Q: The target is a DUF2750 domain-containing protein from Thermomonosporaceae.

Target sequence: MTDLPQVHPTRRVRTPTGEIIQVDVGMADLVQALWAKGYTTLMCCQDAGEAIRGGATRIPPERWERYAAFYDGFAWLTMPVADMQRLVALTADLAEGNGWAPNIRIRPTGPTEFASLHFPARQIDEVIRRLDV

Starting nanobody, numbered sequentially along the chain: QVQLQESGGGLVQPGGSLRLSCAASGRFYGTDAVSWFRQAPGKEREFVATAKWYGDSAFYADSVQGRFTVSRDNAKNTVYLQMNSLKPEDTAVYYCAIEDMNFFDDDEIYWGQGTQVTVSS

Backbone model:
Amino acid sequence: MTDLPQVHPTRRVRTPTGEIIQVDVGMADLVQALWAKGYTTLMCCQDAGEAIRGGATRIPPERWERYAAFYDGFAWLTMPVADMQRLVALTADLAEGNGWAPNIRIRPTGPTEFASLHFPARQIDEVIRRLDV
Amino acid sequence: QVQLQESGGGLVQPGGSLRLSCAASGRFYGTDAVSWFRQAPGKEREFVATAKWYGDSAFYADSVQGRFTVSRDNAKNTVYLQMNSLKPEDTAVYYCAIEDMNFFDDDEIYWGQGTQVTVSS
């Protein structure tokens, strides 16, 4: 299995099942807040555009410039579809007016469906605050 | 599955304008982007423009920046490419595409059938 380069600094965090994993430092508080509220997360990235430019992607290099431009300044995460629907409902008003782009991908890939979301990295703290209520 | 149909191509003089339409039907995902590509005779298909299906950002190839604009009408599931200040070099078959902009894994690109644009004196 080919490892992708690490583009962002990470820190160690403990999952609800006790596993220690590496998480982008810019996402660590958010994923822990999500876990504390019963969400499951699978993958996350604090800036998907920077990750693409650094080669932390399986996208062919000829696509990197436009895909990076699409994702510049956007955090990214994946979770089960039901959890994503809960998160989107909690954050629905953040899409209005300024910079939130609730692009939820739901892909049926066998018995478990997973969704991805990208949203402006500058809104990470606001999402955390929404989880605290 | 997604189905795409382009329209609006034709013959236009240099300096003229055209608007291409791309009607989409079927299932698509929230991270999808609408993209335009073109292919001139004897050349590889090249990127023209992309825009998020949801949101306001768009990205353009250098050769069309400032002349072409992507827009969409989500109520009609239709994407537009407004092409202004056309040059003979813009002559090509234009394709719309729905790209799953999944930054991490391989994804599918759903292609339309193409529409011919000819810019000629």

A: All structures and binding outcomes here are computed, not measured.

Q: How would E99Y/F104Q, both in the binder's CDR3, change the interaction?

A: It is predicted to weaken it greatly. Binder E99 forms a salt bridge with target R66 and a hydrogen bond to Y67, while binder F104 rests against target L4, M43 and W76. The pair removes a charge and an aromatic ring together, and the variant has no reliable pose to show which matters more.

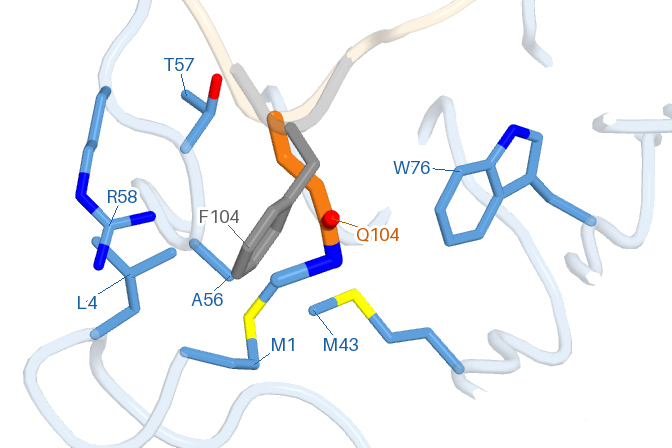
F104Q near target L4, M43 and W76, with the old side chain gray, the new one orange and target residues blue. Throughout, dashed lines are the polar contacts of just the one model drawn; the discussion ignores those that don't recur across predictions.

Q: Any binding penalty from F103H, also in CDR3?

A: None is predicted, and no bonus either. Histidine keeps the phenylalanine's contacts with target A48, I52, Y71 and W76, loses C45 and adds a hydrogen bond to H118. This pocket appears to accept a more polar ring.

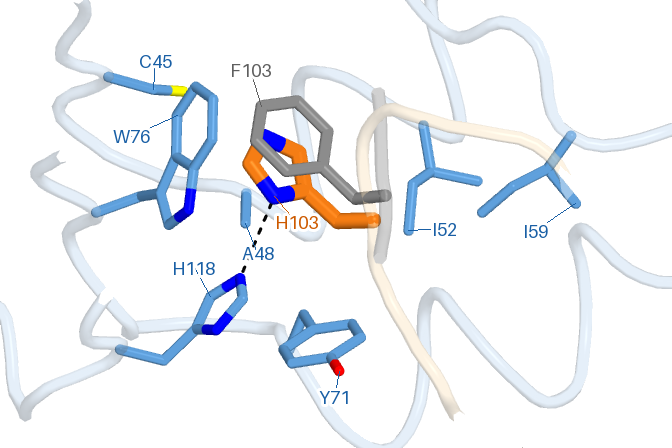
F103H among target A48, I52, Y71, W76 and H118.

Q: Is the F59W/E99I variant a stronger or weaker binder than the working design?

A: Much weaker, by prediction. Binder F59, in CDR2, lies against target E65, R66 and A69. Tryptophan might crowd that spot, and isoleucine cannot replace E99's salt bridge, but without a dependable pose the effects stay entangled.

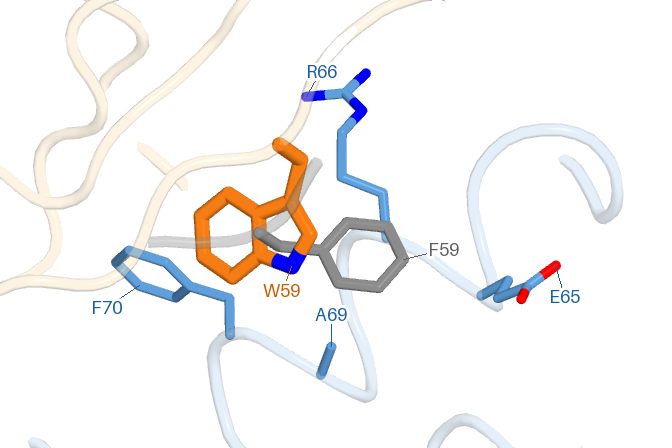
F59W beside target E65, R66 and A69.

Q: If T31N were made in CDR1, would binding suffer?

A: No, it is expected to hold steady. Both small polar side chains touch target N103, so little changes.

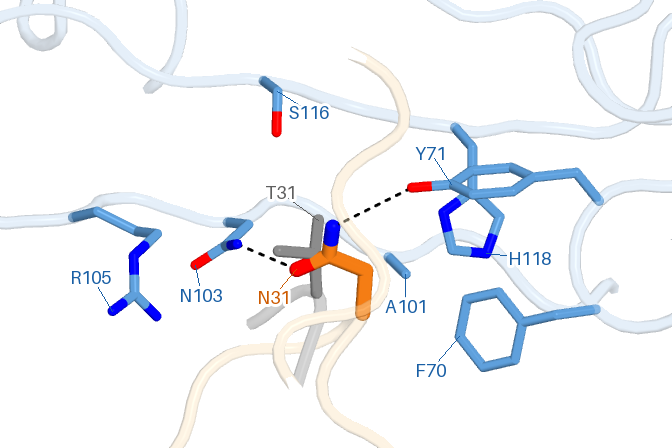
T31N near target N103 and R105.

Q: What would K52I/Y54F, in CDR2, do to the interaction?

A: The models say it would weaken it. Binder K52 lies against target F70 and hydrogen-bonds to its backbone, while binder Y54 only grazes target A101. Both substitutions remove polar groups. Losing the lysine's bond is a plausible cause, though no trustworthy pose supports that.

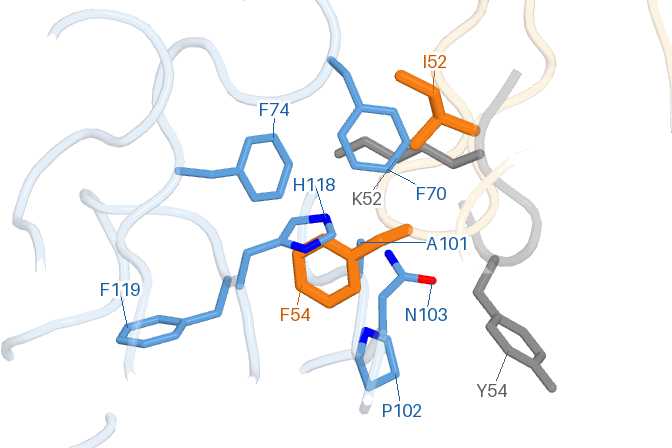
K52I/Y54F near target F70 and A101, with the variant laid onto the earlier design's pose.

Q: Is there a penalty for E99Y alone?

A: Yes, a large predicted one, again with no settled pose. This substitution is enough to do the damage without F104Q. Binder position 99 probably needs its carboxylate to pair with target R66 and accept a hydrogen bond from Y67.

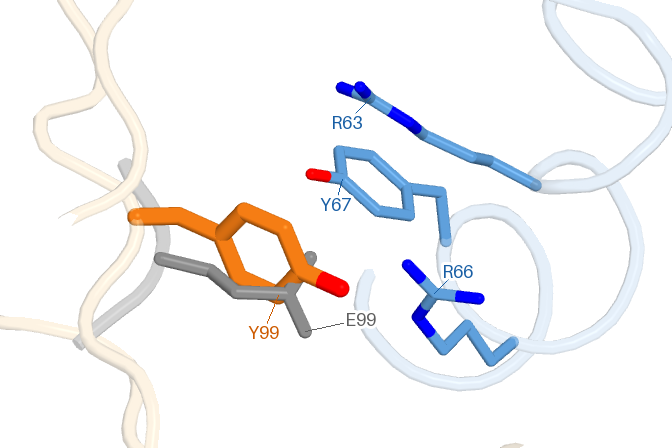
E99Y near target R63, R66 and Y67, with the variant laid onto the earlier design's pose.

Q: Is the K52Y variant stronger or weaker?

A: Stronger, as modelled. Tyrosine still lies against target F70, but its hydrogen bond goes to the backbone of R66. An aromatic ring with a polar tip seems well suited to doing both jobs. Binder Y54 gains contact with target G99, while binder Y29 and T31 lose their hold on target R105 and N103. K52Y enters the working design.

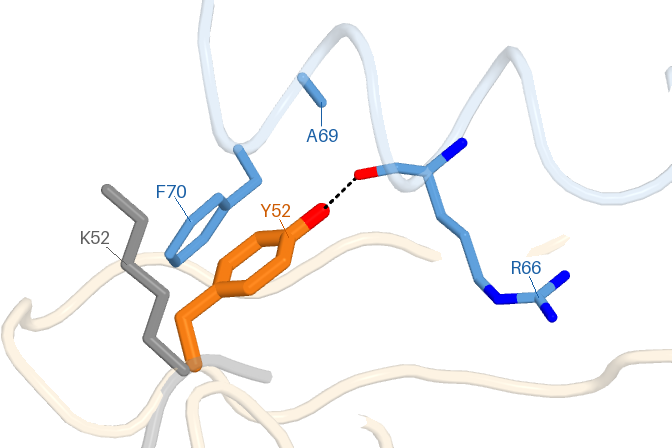
K52Y beside target R66, A69 and F70, with the old binder laid onto the new pose.

Q: Would binding suffer with D32E, in CDR1?

A: No, the prediction is about level. Binder D32 touches target F70 and forms a salt bridge with R105, whereas the longer glutamate makes no lasting contact. Those interactions appear dispensable, and D32 stays for now.

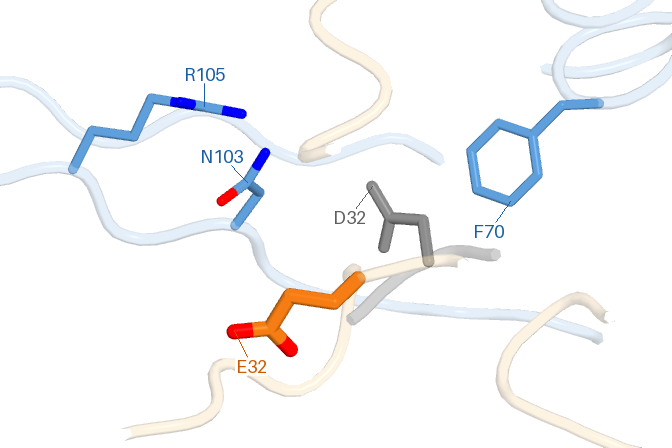
D32E near target F70, N103 and R105.

Q: How would Y54E/F103P/D105E change things?

A: It would strengthen binding, according to the models. In CDR3, proline keeps contact with target A48, I52, Y71 and W76, and its backbone still hydrogen-bonds to T57. Binder E105 preserves the salt bridge to target R58, and binder F104 trades target L4 for C45, A48 and A51. In CDR2, E54 gives up the tyrosine's contacts around target F70 and A101. Proline may stiffen the loop and make room for F104, but no substitution can be credited alone. All three are carried forward.

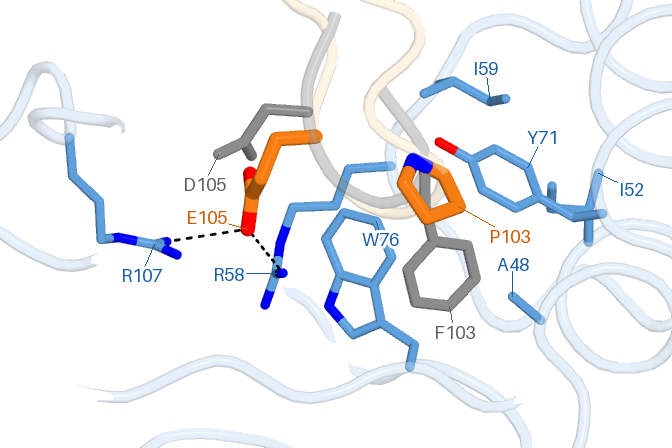
F103P/D105E near target A48, I52, R58, Y71 and W76.

Q: Any cost to E54N?

A: Yes, a heavy computed cost. Binder E54 has no persistent contact here, and asparagine merely brushes target A101, yet the pose shifts. Binder F104 and E105 lose their bonds to target R58, and binder P103 leaves target A48. The local contacts do not explain so large an effect.

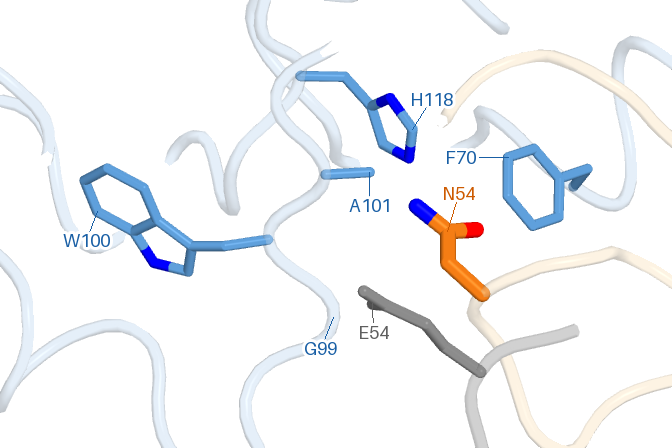
E54N near target G99, W100 and A101.

Q: Does F104W/D107R/I109E, all in CDR3, make a stronger or weaker binder?

A: A weaker one, in the predictions. Tryptophan keeps F104's contacts, though neighbouring P103 loses target A48. Binder E109 turns a packing contact with target R63 into a salt bridge, but binder R107 loses the aspartate's backbone hydrogen bond to that same residue. Charge repulsion from R63 or crowding by tryptophan could be responsible.

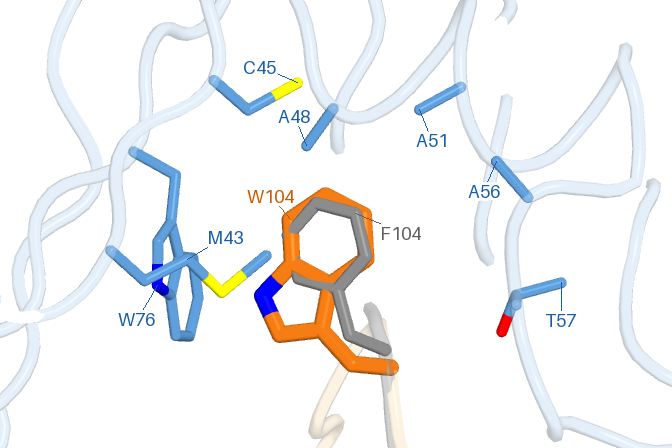
F104W among target M43, C45, A48, A51 and W76.

Q: If Y52M were made, would binding suffer?

A: Yes, it is expected to suffer badly. Methionine still touches target F70 but cannot make tyrosine's hydrogen bond to the R66 backbone. The pose moves, and CDR3 loses its bonds to target R58. Hydrophobic contact alone seems insufficient at binder position 52.

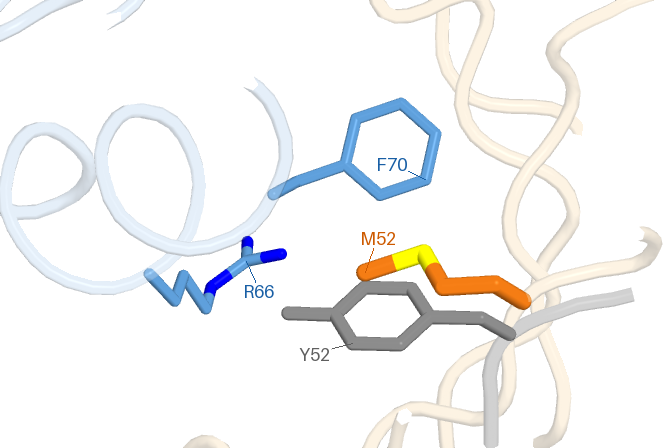
Y52M beside target R66 and F70.

Q: How would F59K/D106W affect the interaction?

A: It would weaken it sharply, as computed. Lysine abandons F59's contacts with target E65, R66 and A69. In CDR3, tryptophan lies against target I59, P60 and R63 but forfeits D106's salt bridge to R63. Binder Y52 also loses its hydrogen bond. Either substitution could contribute, since each takes away chemistry that suits a nearby arginine.

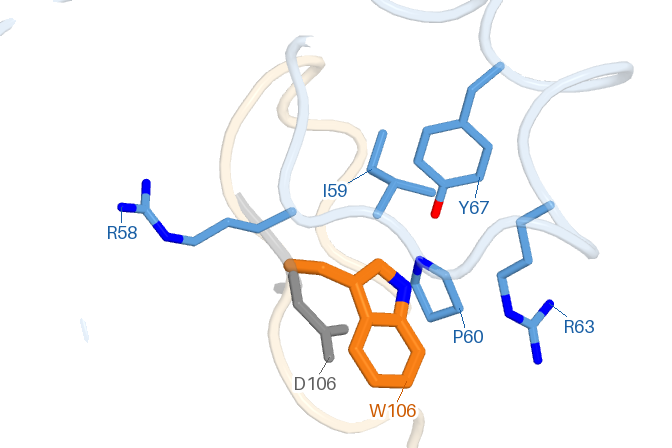
D106W near target I59, P60 and R63.

Q: Is there a penalty from F59M/P103I?

A: Yes, a steep one is predicted. Isoleucine reproduces proline's contacts, but neighbouring F104 loses target C45 and A48. Methionine retains only target R66 among F59's partners, and binder Y52 again loses its hydrogen bond. F59 may help seat Y52, although the changed CDR3 could matter as much.

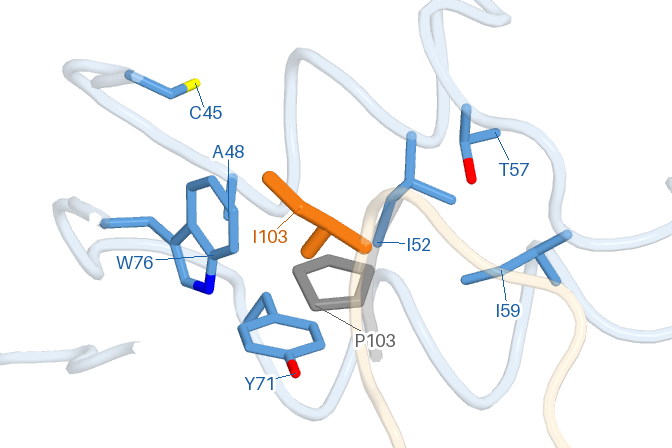
P103I among target A48, I52, Y71 and W76.

Q: Is G30N/N102Q/D106S stronger or weaker than the working design?

A: Neither, it is modelled as about on par. Binder position 30, in CDR1, stays off the target, and position 102, in CDR3, only skims it with either amide. Serine keeps D106's contact with target P60 but drops the R63 salt bridge, which suggests that bridge is not essential.

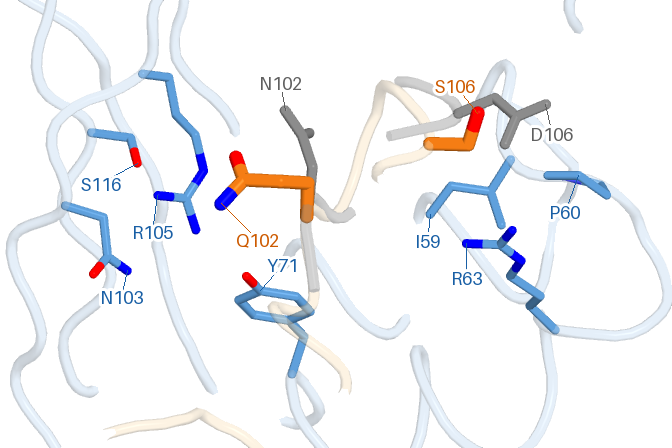
N102Q/D106S near target P60, R63, Y71 and R105.

Q: Would E54D hurt binding?

A: No, predicted binding holds steady. Neither acid makes a lasting contact, although binder W53 now touches target F70 and A101. Aspartate is tolerated where similarly sized asparagine is not, so negative charge may matter in this version of the binder, even though tyrosine served earlier. E54 stays.

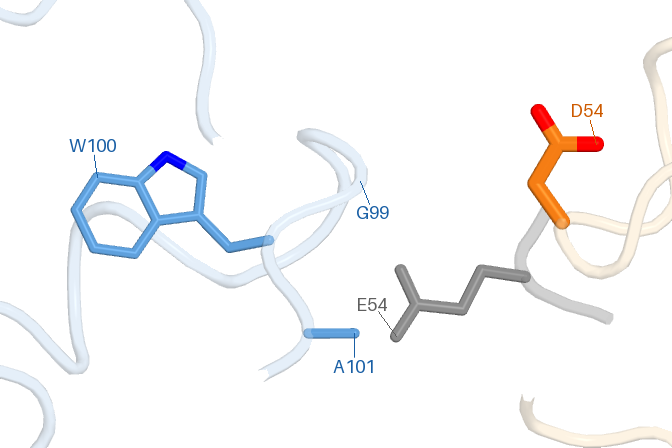
E54D near target G99, W100 and A101.

Q: What would D32E/E108P do to the interaction?

A: It is predicted to strengthen it. Neither binder position touches the target consistently before or after, so contacts offer no explanation. Proline might restrain CDR3 in a useful shape. D32E alone made no difference, but that round used an earlier working design, so the credit remains unassigned. Both substitutions are kept.

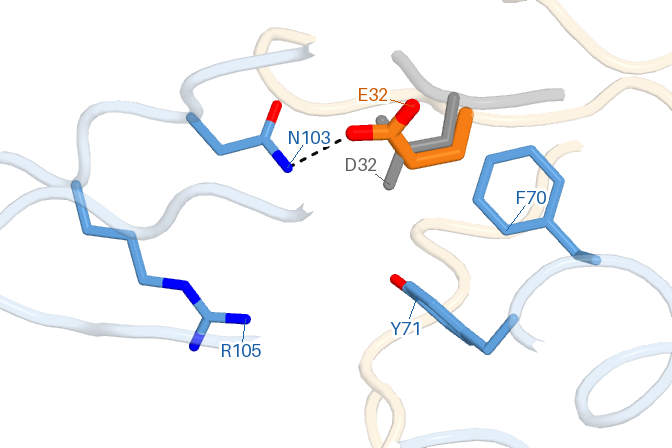
D32E near target F70, N103 and R105.

Q: Any binding penalty from Y52A/D106N?

A: Yes, the models give a penalty. Alanine scarcely reaches target F70 and loses the hydrogen bond to the R66 backbone. Asparagine keeps target P60 and converts the R63 salt bridge into a hydrogen bond. Earlier rounds make position 52 the likelier cause, though this pair cannot establish it.

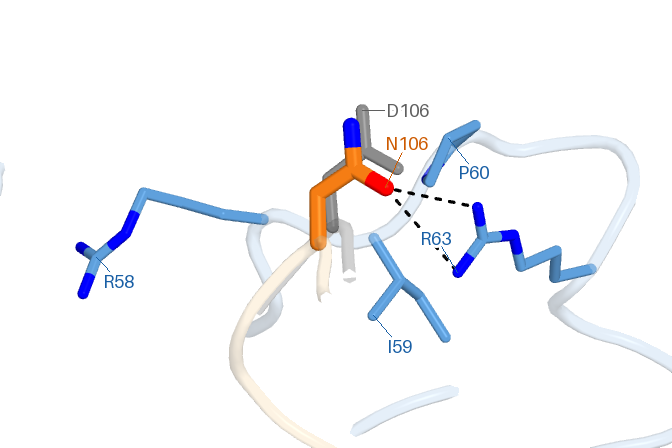
D106N near target R58, P60 and R63.

Q: Which design comes out best overall?

A: The one carrying D32E/K52Y/Y54E/F103P/D105E/E108P. It is predicted to bind far better than the starting nanobody, with a confidently modelled interface.

Final sequence: QVQLQESGGGLVQPGGSLRLSCAASGRFYGTEAVSWFRQAPGKEREFVATAYWEGDSAFYADSVQGRFTVSRDNAKNTVYLQMNSLKPEDTAVYYCAIEDMNPFEDDPIYWGQGTQVTVSS

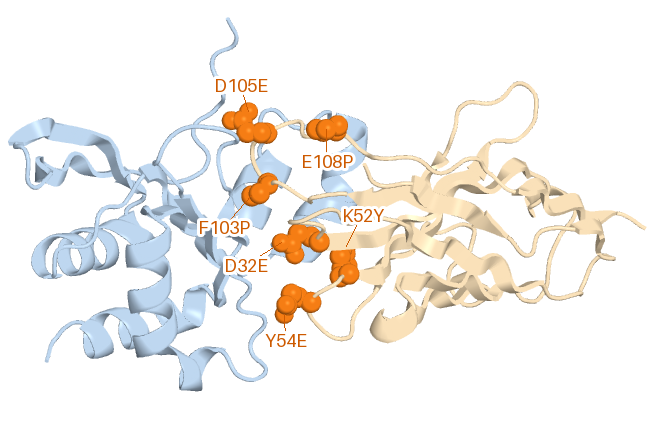
The final complex, with the target pale blue, the binder pale orange and side chains that differ from the start as orange spheres.

Q: What does this target want from a binder?

A: The predictions favor aromatic and acidic residues around the target's helical stretch from R63 to Y71. Binder E99 pairs with target R66 and hydrogen-bonds to Y67, while framework F37 and F47, together with F59, rest against R66. Binder M101 covers target Y67 and F70. At binder position 52 they favor tyrosine, which lies against target F70 while bonding to the R66 backbone.

They also favor filling the hydrophobic patch around target M43, A48, I52 and W76. The best design uses P103 and F104, whose backbones bond to target T57 and R58, though position 103 also accepts aromatic rings. Beside them, an acid at binder position 105 pairs with target R58, and D106 and D107 engage R63, with 106 the apparently more forgiving. An acid at binder position 54 is favored too, despite only touching target A101 in the final model.

The predictions argue against removing E99's charge, putting a purely nonpolar side chain at binder position 52, or using asparagine at 54. Replacing F59 or F104, or making position 107 positive, also looks risky, though those changes appear only in combination with others.